# A nanobody against the small subunit of molybdopterin synthase

The nanobody covered a largely helical surface on the small subunit of molybdopterin synthase from Nitrososphaeria. The site ran along a helix bearing acidic, hydroxyl and aliphatic side chains, and extended onto a neighbouring strand and a proline-containing loop.

Target sequence: MTSQLMPKIRVTVLYFAQIHETTRKKQETMELSTNTSIKDLVSIILTRYPNIKNIKNVKISVNYHIVNSNSNPILKNDDEVALLPPISGG

Starting nanobody: QVQLVESGGGLVQAGGSLRLSCAASGFTISDYIMAWFRRAPGKEREFVAAISVSKGITFYTDSVKGRFTISRDHAKNTVSLQMNSLRPEDTAVYYCATLDMETYDRYWGQGTRVTVSA

Backbone model:
Amino acid sequence: MTSQLMPKIRVTVLYFAQIHETTRKKQETMELSTNTSIKDLVSIILTRYPNIKNIKNVKISVNYHIVNSNSNPILKNDDEVALLPPISGG
Amino acid sequence: QVQLVESGGGLVQAGGSLRLSCAASGFTISDYIMAWFRRAPGKEREFVAAISVSKGITFYTDSVKGRFTISRDHAKNTVSLQMNSLRPEDTAVYYCATLDMETYDRYWGQGTRVTVSA
């Protein structure tokens, strides 16, 4: 039979500062396909929440580790992804 | 010059189906997230579904999971929304939308009306 359940992962997205204010959520759980990368997730979030601004300056962490801007890892089940807007300061 | 044109809306009875289409011009959808939003009378526009055109990754708002399917057609430069098991609360104007990830410009279609009668 050709119909199969697509593998899914569940991740938690954490929203900080103005991103939290724009989404009106501190966090949410998202069900995604197993081949979803960080860049895919960020694009999904930005599409879903059209009022989020200034995203080229947002840093991303996965499980408390900042993701290098040149890196695009594939998400795993139970990953925690934080959207961290820039920190002001000298 | 960038244009999104929705079609396929209409009147349908509860439990019925409709298929919406969004034709894009002025750009190739291949590297974009394409999305559907809807606005019910007296409500704010809300997210319905999206697809990563290059990878086929989809996600849906909870109220439509299992009933709506978003799909893409690279050759026709279109995305579609198959809406099954329609309910009166699905009544809305449906908009196609996208975000340019290089400029962060957002583009919206003019909308197509869907009415689901009890």

All structures and outcomes came from computational prediction rather than measurement, and real binding may differ. Residues are numbered sequentially along each chain, not by an antibody convention. Each variant carried one swap and was compared with the reference, the best design up to that point; a swap was carried forward only where stated.

1. L99Q replaced a CDR3 leucine that lay against target Leu46. The variant ranked lower. It could not be placed reliably on the target, so its contacts were unknown, but a polar amide probably made a poor partner for the target's leucine.

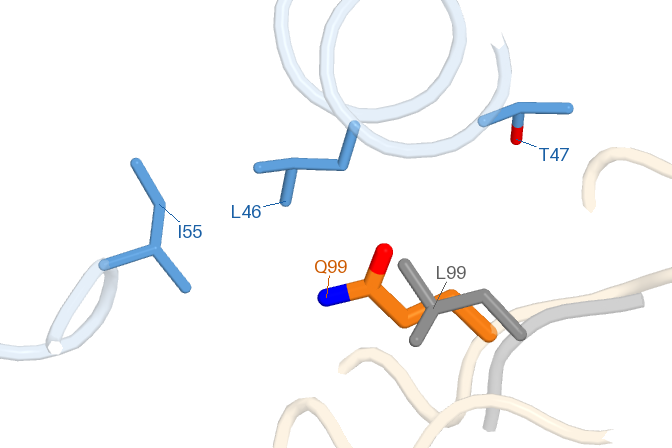
L99Q near target Leu46, Thr47 and Ile55, with the old side chain in gray, the new one in orange and target residues in blue. Each close-up shows one of several predicted models, with close polar atoms joined by dashes; the text follows the consensus of the predictions, so the two can differ.

2. R106M changed a CDR3 arginine that hydrogen-bonded to the backbone of target Leu46 and Pro50 and rested on the proline. The predicted loss was large. No dependable binding arrangement emerged, plausibly because the methionine side chain cannot donate hydrogen bonds to backbone carbonyls.

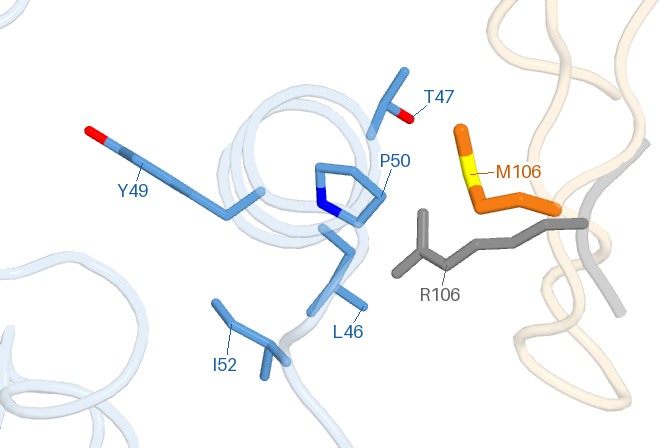
R106M, superimposed on the reference's pose, near target Leu46, Tyr49 and Pro50.

3. M101Q altered a CDR3 methionine in contact with target Ser43 and Leu46. The modelled interaction was about as strong as before. Glutamine left Leu46 but hydrogen-bonded to Ser43, while binder Leu99 reached Ser43 and binder Tyr104 reached Leu46. These additions may have offset the lost hydrophobic contact.

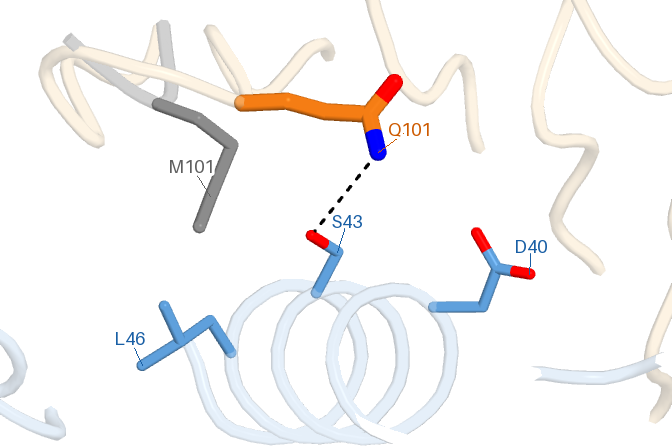
M101Q beside target Asp40, Ser43 and Leu46.

4. R106L put leucine in place of the arginine that bonded to the target backbone at Leu46 and Pro50. The modelled interface deteriorated sharply. The nanobody's placement became uncertain, suggesting that a branched hydrocarbon was no substitute for those bonds either.

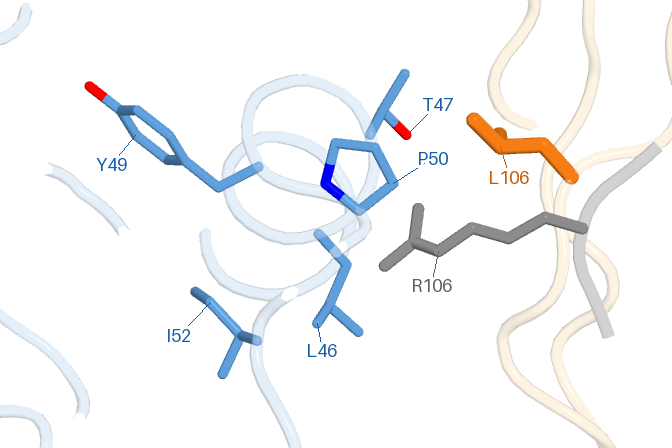
R106L with target Leu46, Thr47 and Pro50.

5. Y104W enlarged the CDR3 aromatic residue that leaned on target Ile55 and Lys56. This variant was predicted to bind more weakly. Its geometry was too uncertain to explain the result, although the bulkier indole may have been hard to accommodate.

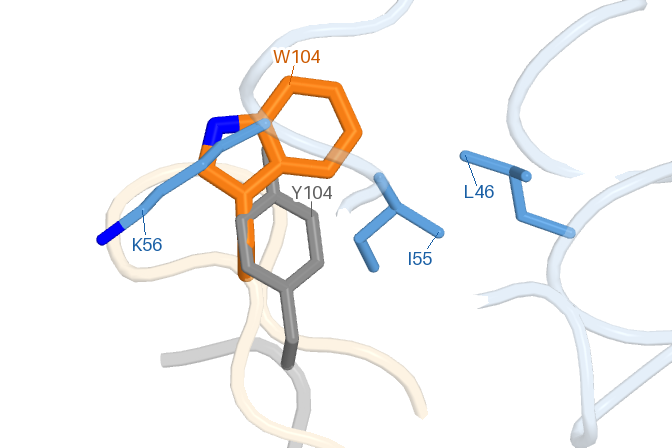
Y104W near target Leu46, Ile55 and Lys56.

6. Y104V exchanged the same tyrosine, beside target Ile55 and Lys56, for a small branched residue. The ranking was essentially unchanged. Valine touched both partners, which implied that modest nonpolar contact could do the work of the ring.

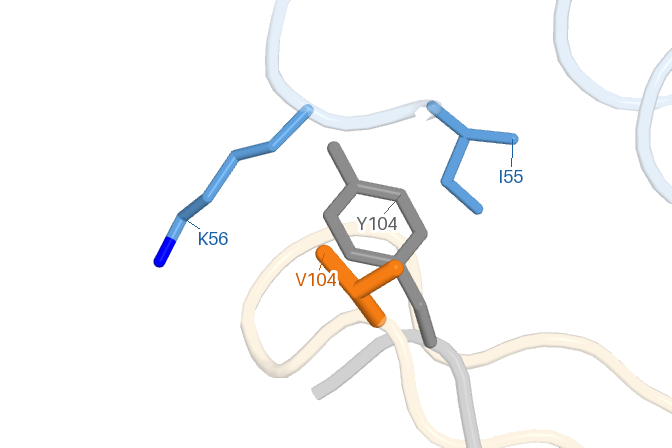
Y104V alongside target Ile55 and Lys56.

7. K55R replaced a CDR2 lysine that lay against target Asp40 and formed a salt bridge with it. The variant was predicted to bind much more tightly and became the reference. Arginine kept the salt bridge, binder Ser52 gained a hydrogen bond and close contact with Asp40, and binder Phe37 met target Thr47. With the charge unchanged, the broader guanidinium group may have engaged the carboxylate in a way that seated the rest of the nanobody better.

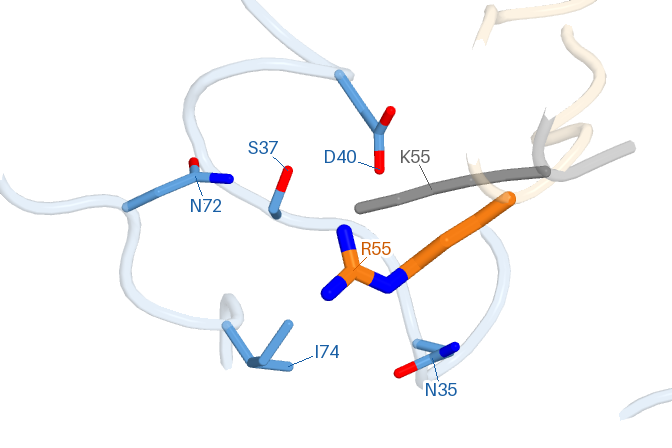
K55R among target Asn35, Ser37 and Asp40.

8. S52R introduced a long, charged side chain where a CDR2 serine had hydrogen-bonded to target Asp40. It ranked far lower. No trustworthy complex was obtained; despite its complementary charge, arginine perhaps lacked room among the surrounding side chains.

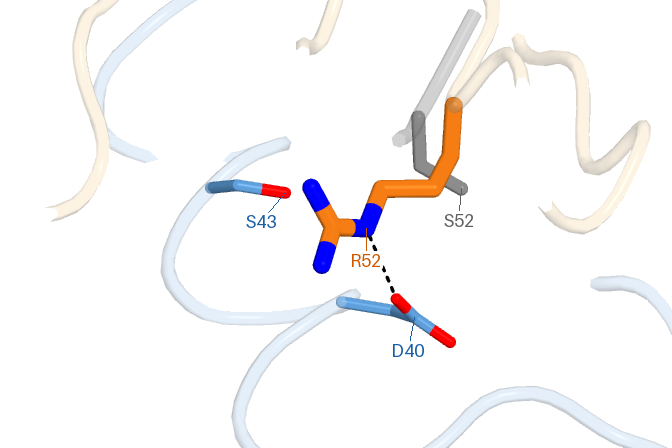
S52R next to target Asp40 and Ser43.

9. I33T substituted threonine for a CDR1 isoleucine touching target Ser43 and Ile44. The modelled interface improved, and the swap joined K55R in the reference. Threonine hydrogen-bonded to target Ser43 and packed against it and Thr47. Binder Ser52 and Ile57 now reached target Ile44, and binder Leu99 reached target Ile55, although binder Phe37 left Thr47. A smaller, still branched side chain with a hydroxyl seemed to suit this polar stretch of helix.

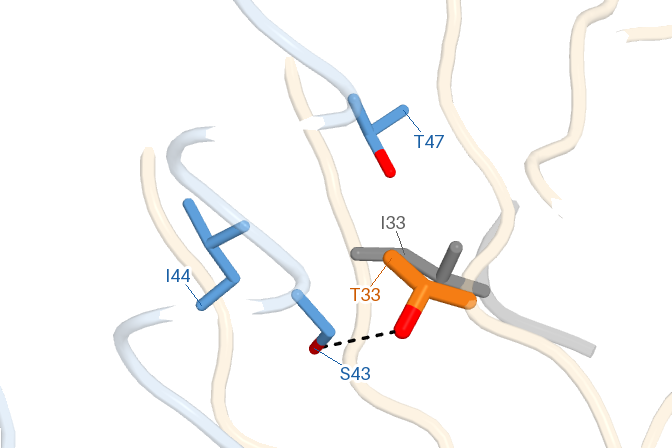
I33T beside target Ser43, Ile44 and Thr47.

10. R106M, now made in the updated reference, again replaced the arginine bonded to the backbone of target Leu46 and Pro50. The modelled interaction became much weaker. Methionine still touched Pro50 but formed neither hydrogen bond. The binder's framework residues Phe37 and Trp108 lost contact with that proline, as did binder Leu99 with target Ile55, so the arginine appeared to hold a wider patch in place.

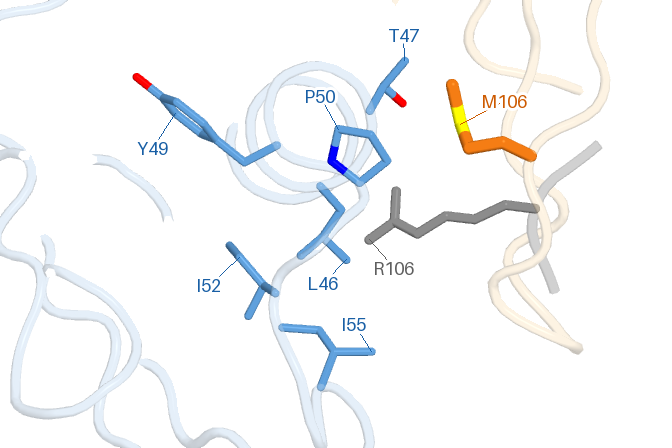
R106M near target Leu46, Pro50 and Ile55.

11. S52R was repeated with binder Thr33 present, replacing a serine that hydrogen-bonded to target Asp40 and touched Ile44. The result was a predicted gain, and this variant became the reference. Arginine formed a salt bridge with target Asp40 and lay along Ser43 and Ile44; binder Thr33 gained contact with Ile44 as binder Ile57 lost it. Only I33T distinguished this variant from the eighth, so the smaller threonine had probably made room for arginine.

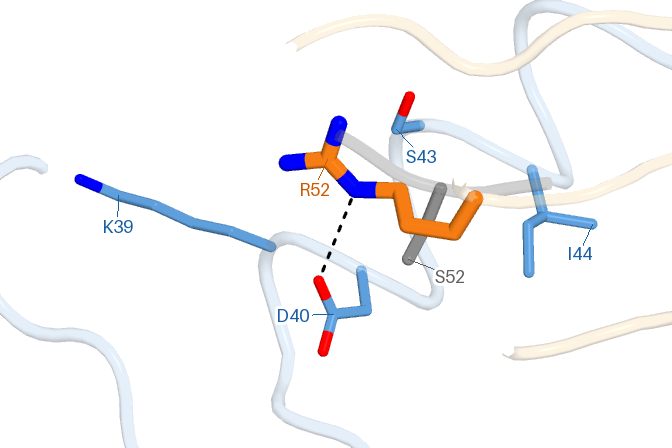
S52R with target Lys39, Asp40, Ser43 and Ile44.

12. F59I removed a CDR2 ring nestled against target Met30, Leu32, Ile44 and Arg48. There was no clear predicted gain or loss. Isoleucine retained all these partners except Leu32. Binder Arg52 gained a hydrogen bond to target Ser43, binder Thr33 lost its packing there, and binder Ile57 traded target Asp40 for Ile44. The patch apparently accepted aliphatic as well as aromatic cover.

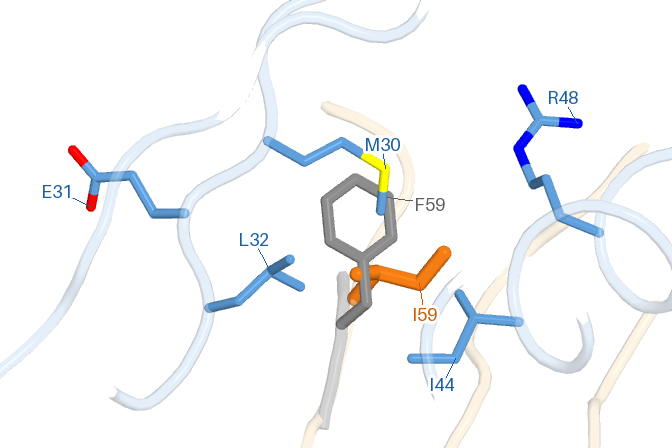
F59I among target Met30, Leu32, Ile44 and Arg48.

13. R106L was made in the current reference, where arginine still bonded to the backbone of target Leu46 and Pro50. Predicted binding was far weaker. Leucine preserved only the contact with Pro50, while binder Phe37 lost that proline and binder Thr33 no longer packed against target Ser43 and Ile44. As in the other swaps at this position, the missing hydrogen bonds were the likely cause.

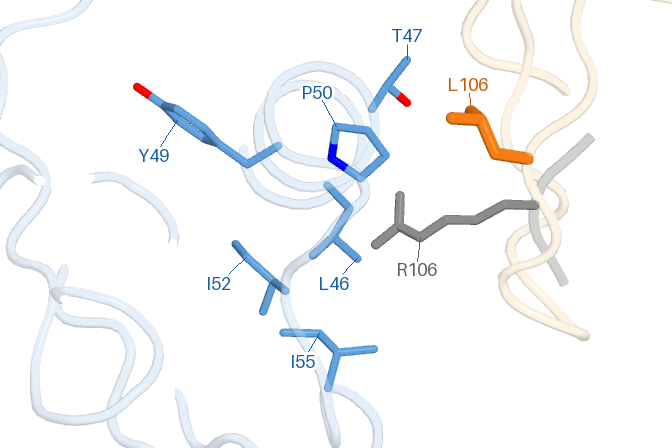
R106L beside target Leu46, Pro50 and Ile55.

14. Y104D placed an acidic residue where tyrosine had contacted target Ile55 and Lys56. The variant ranked about level with the reference. Aspartate kept Ile55 and hydrogen-bonded to the backbone of target Asn54, but made no salt bridge with Lys56. Binder Met101 shifted from target Leu46 to Ile55. The new bond may have compensated for the missing ring.

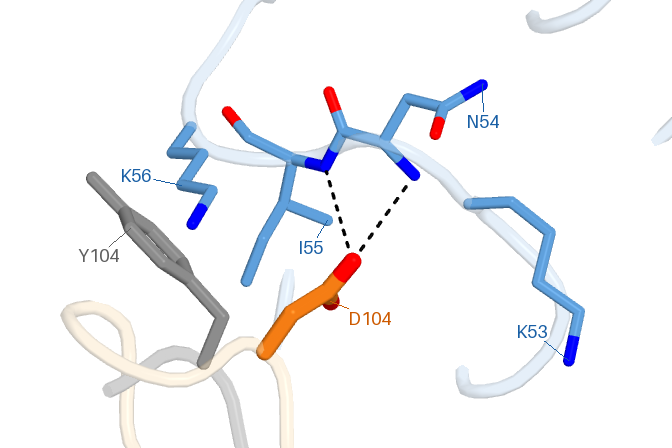
Y104D near target Asn54, Ile55 and Lys56.

15. R52T shortened the CDR2 residue that paired with target Asp40 and stretched across Ser43 and Ile44. The modelled interface deteriorated. Threonine hydrogen-bonded to Asp40 and touched Ile44, but the salt bridge and Ser43 contact were gone, and binder Thr33 and Leu99 lost some packing. Beside Thr33, arginine's charge and reach seemed to offer more than a short hydroxyl side chain.

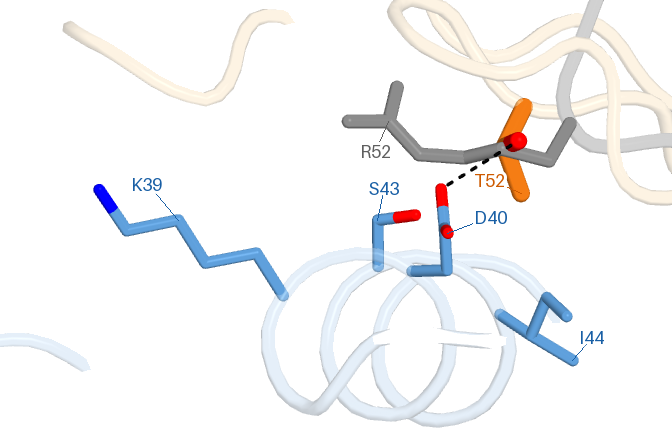
R52T with target Asp40, Ser43 and Ile44.

16. T33N replaced the CDR1 threonine that hydrogen-bonded to target Ser43 and fitted against Ser43, Ile44 and Thr47. A large predicted loss followed. Asparagine hydrogen-bonded to Ser43, including its backbone, and to Thr47, but packed only against Thr47. Binder Leu99 lost target Ile55, while salt bridges appeared from binder Glu44 to target Arg24 and from binder Lys65 to target Glu31. These contacts did not readily explain so large a loss; threonine's compact fit may have mattered more than added polar bonds.

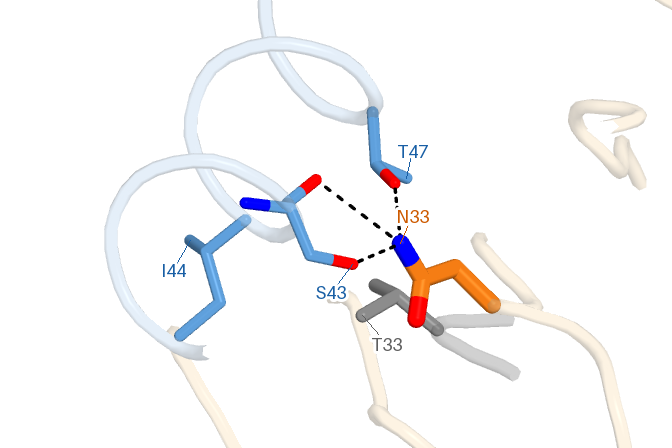
T33N alongside target Ser43, Ile44 and Thr47.

The best design overall was the eleventh variant, which combined I33T, S52R and K55R. It ranked far higher than the starting nanobody, and its interface was predicted with confidence.

Final sequence: QVQLVESGGGLVQAGGSLRLSCAASGFTISDYTMAWFRRAPGKEREFVAAIRVSRGITFYTDSVKGRFTISRDHAKNTVSLQMNSLRPEDTAVYYCATLDMETYDRYWGQGTRVTVSA

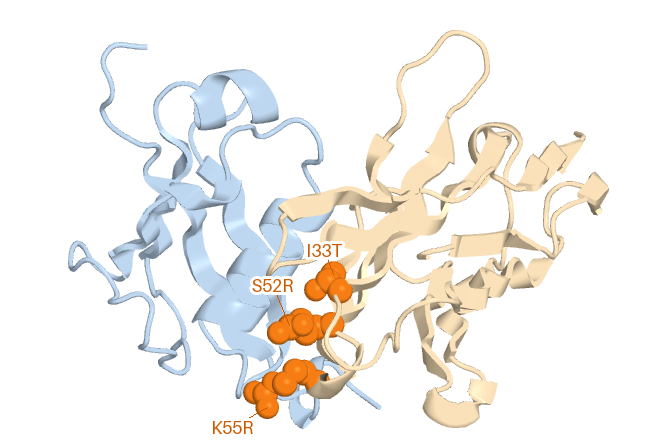
The final complex, with the target in pale blue, the nanobody in pale orange and the side chains from I33T, S52R and K55R as orange spheres.

The predictions favored a binder anchored by arginines at both ends of the target helix. At one end, binder Arg52 and Arg55 formed salt bridges with target Asp40, and Arg55 also bonded to the backbone of target Asn35. At the other, binder Arg106 bonded to the backbone of target Leu46 and Pro50, with binder Phe37 and Trp108 against the proline. Between them, threonine was preferred at binder position 33, facing target Ser43 and Thr47, and leucine was preferred to glutamine at position 99, facing target Leu46.

Other binder positions were more tolerant: 59 accepted isoleucine, 101 glutamine, and 104 valine or aspartate, all without clear predicted benefit. The predictions argued against hydrophobic replacements for Arg106, asparagine at 33 and tryptophan at 104. They also disfavored arginine at 52 while isoleucine occupied 33, so those two side chains were best chosen together.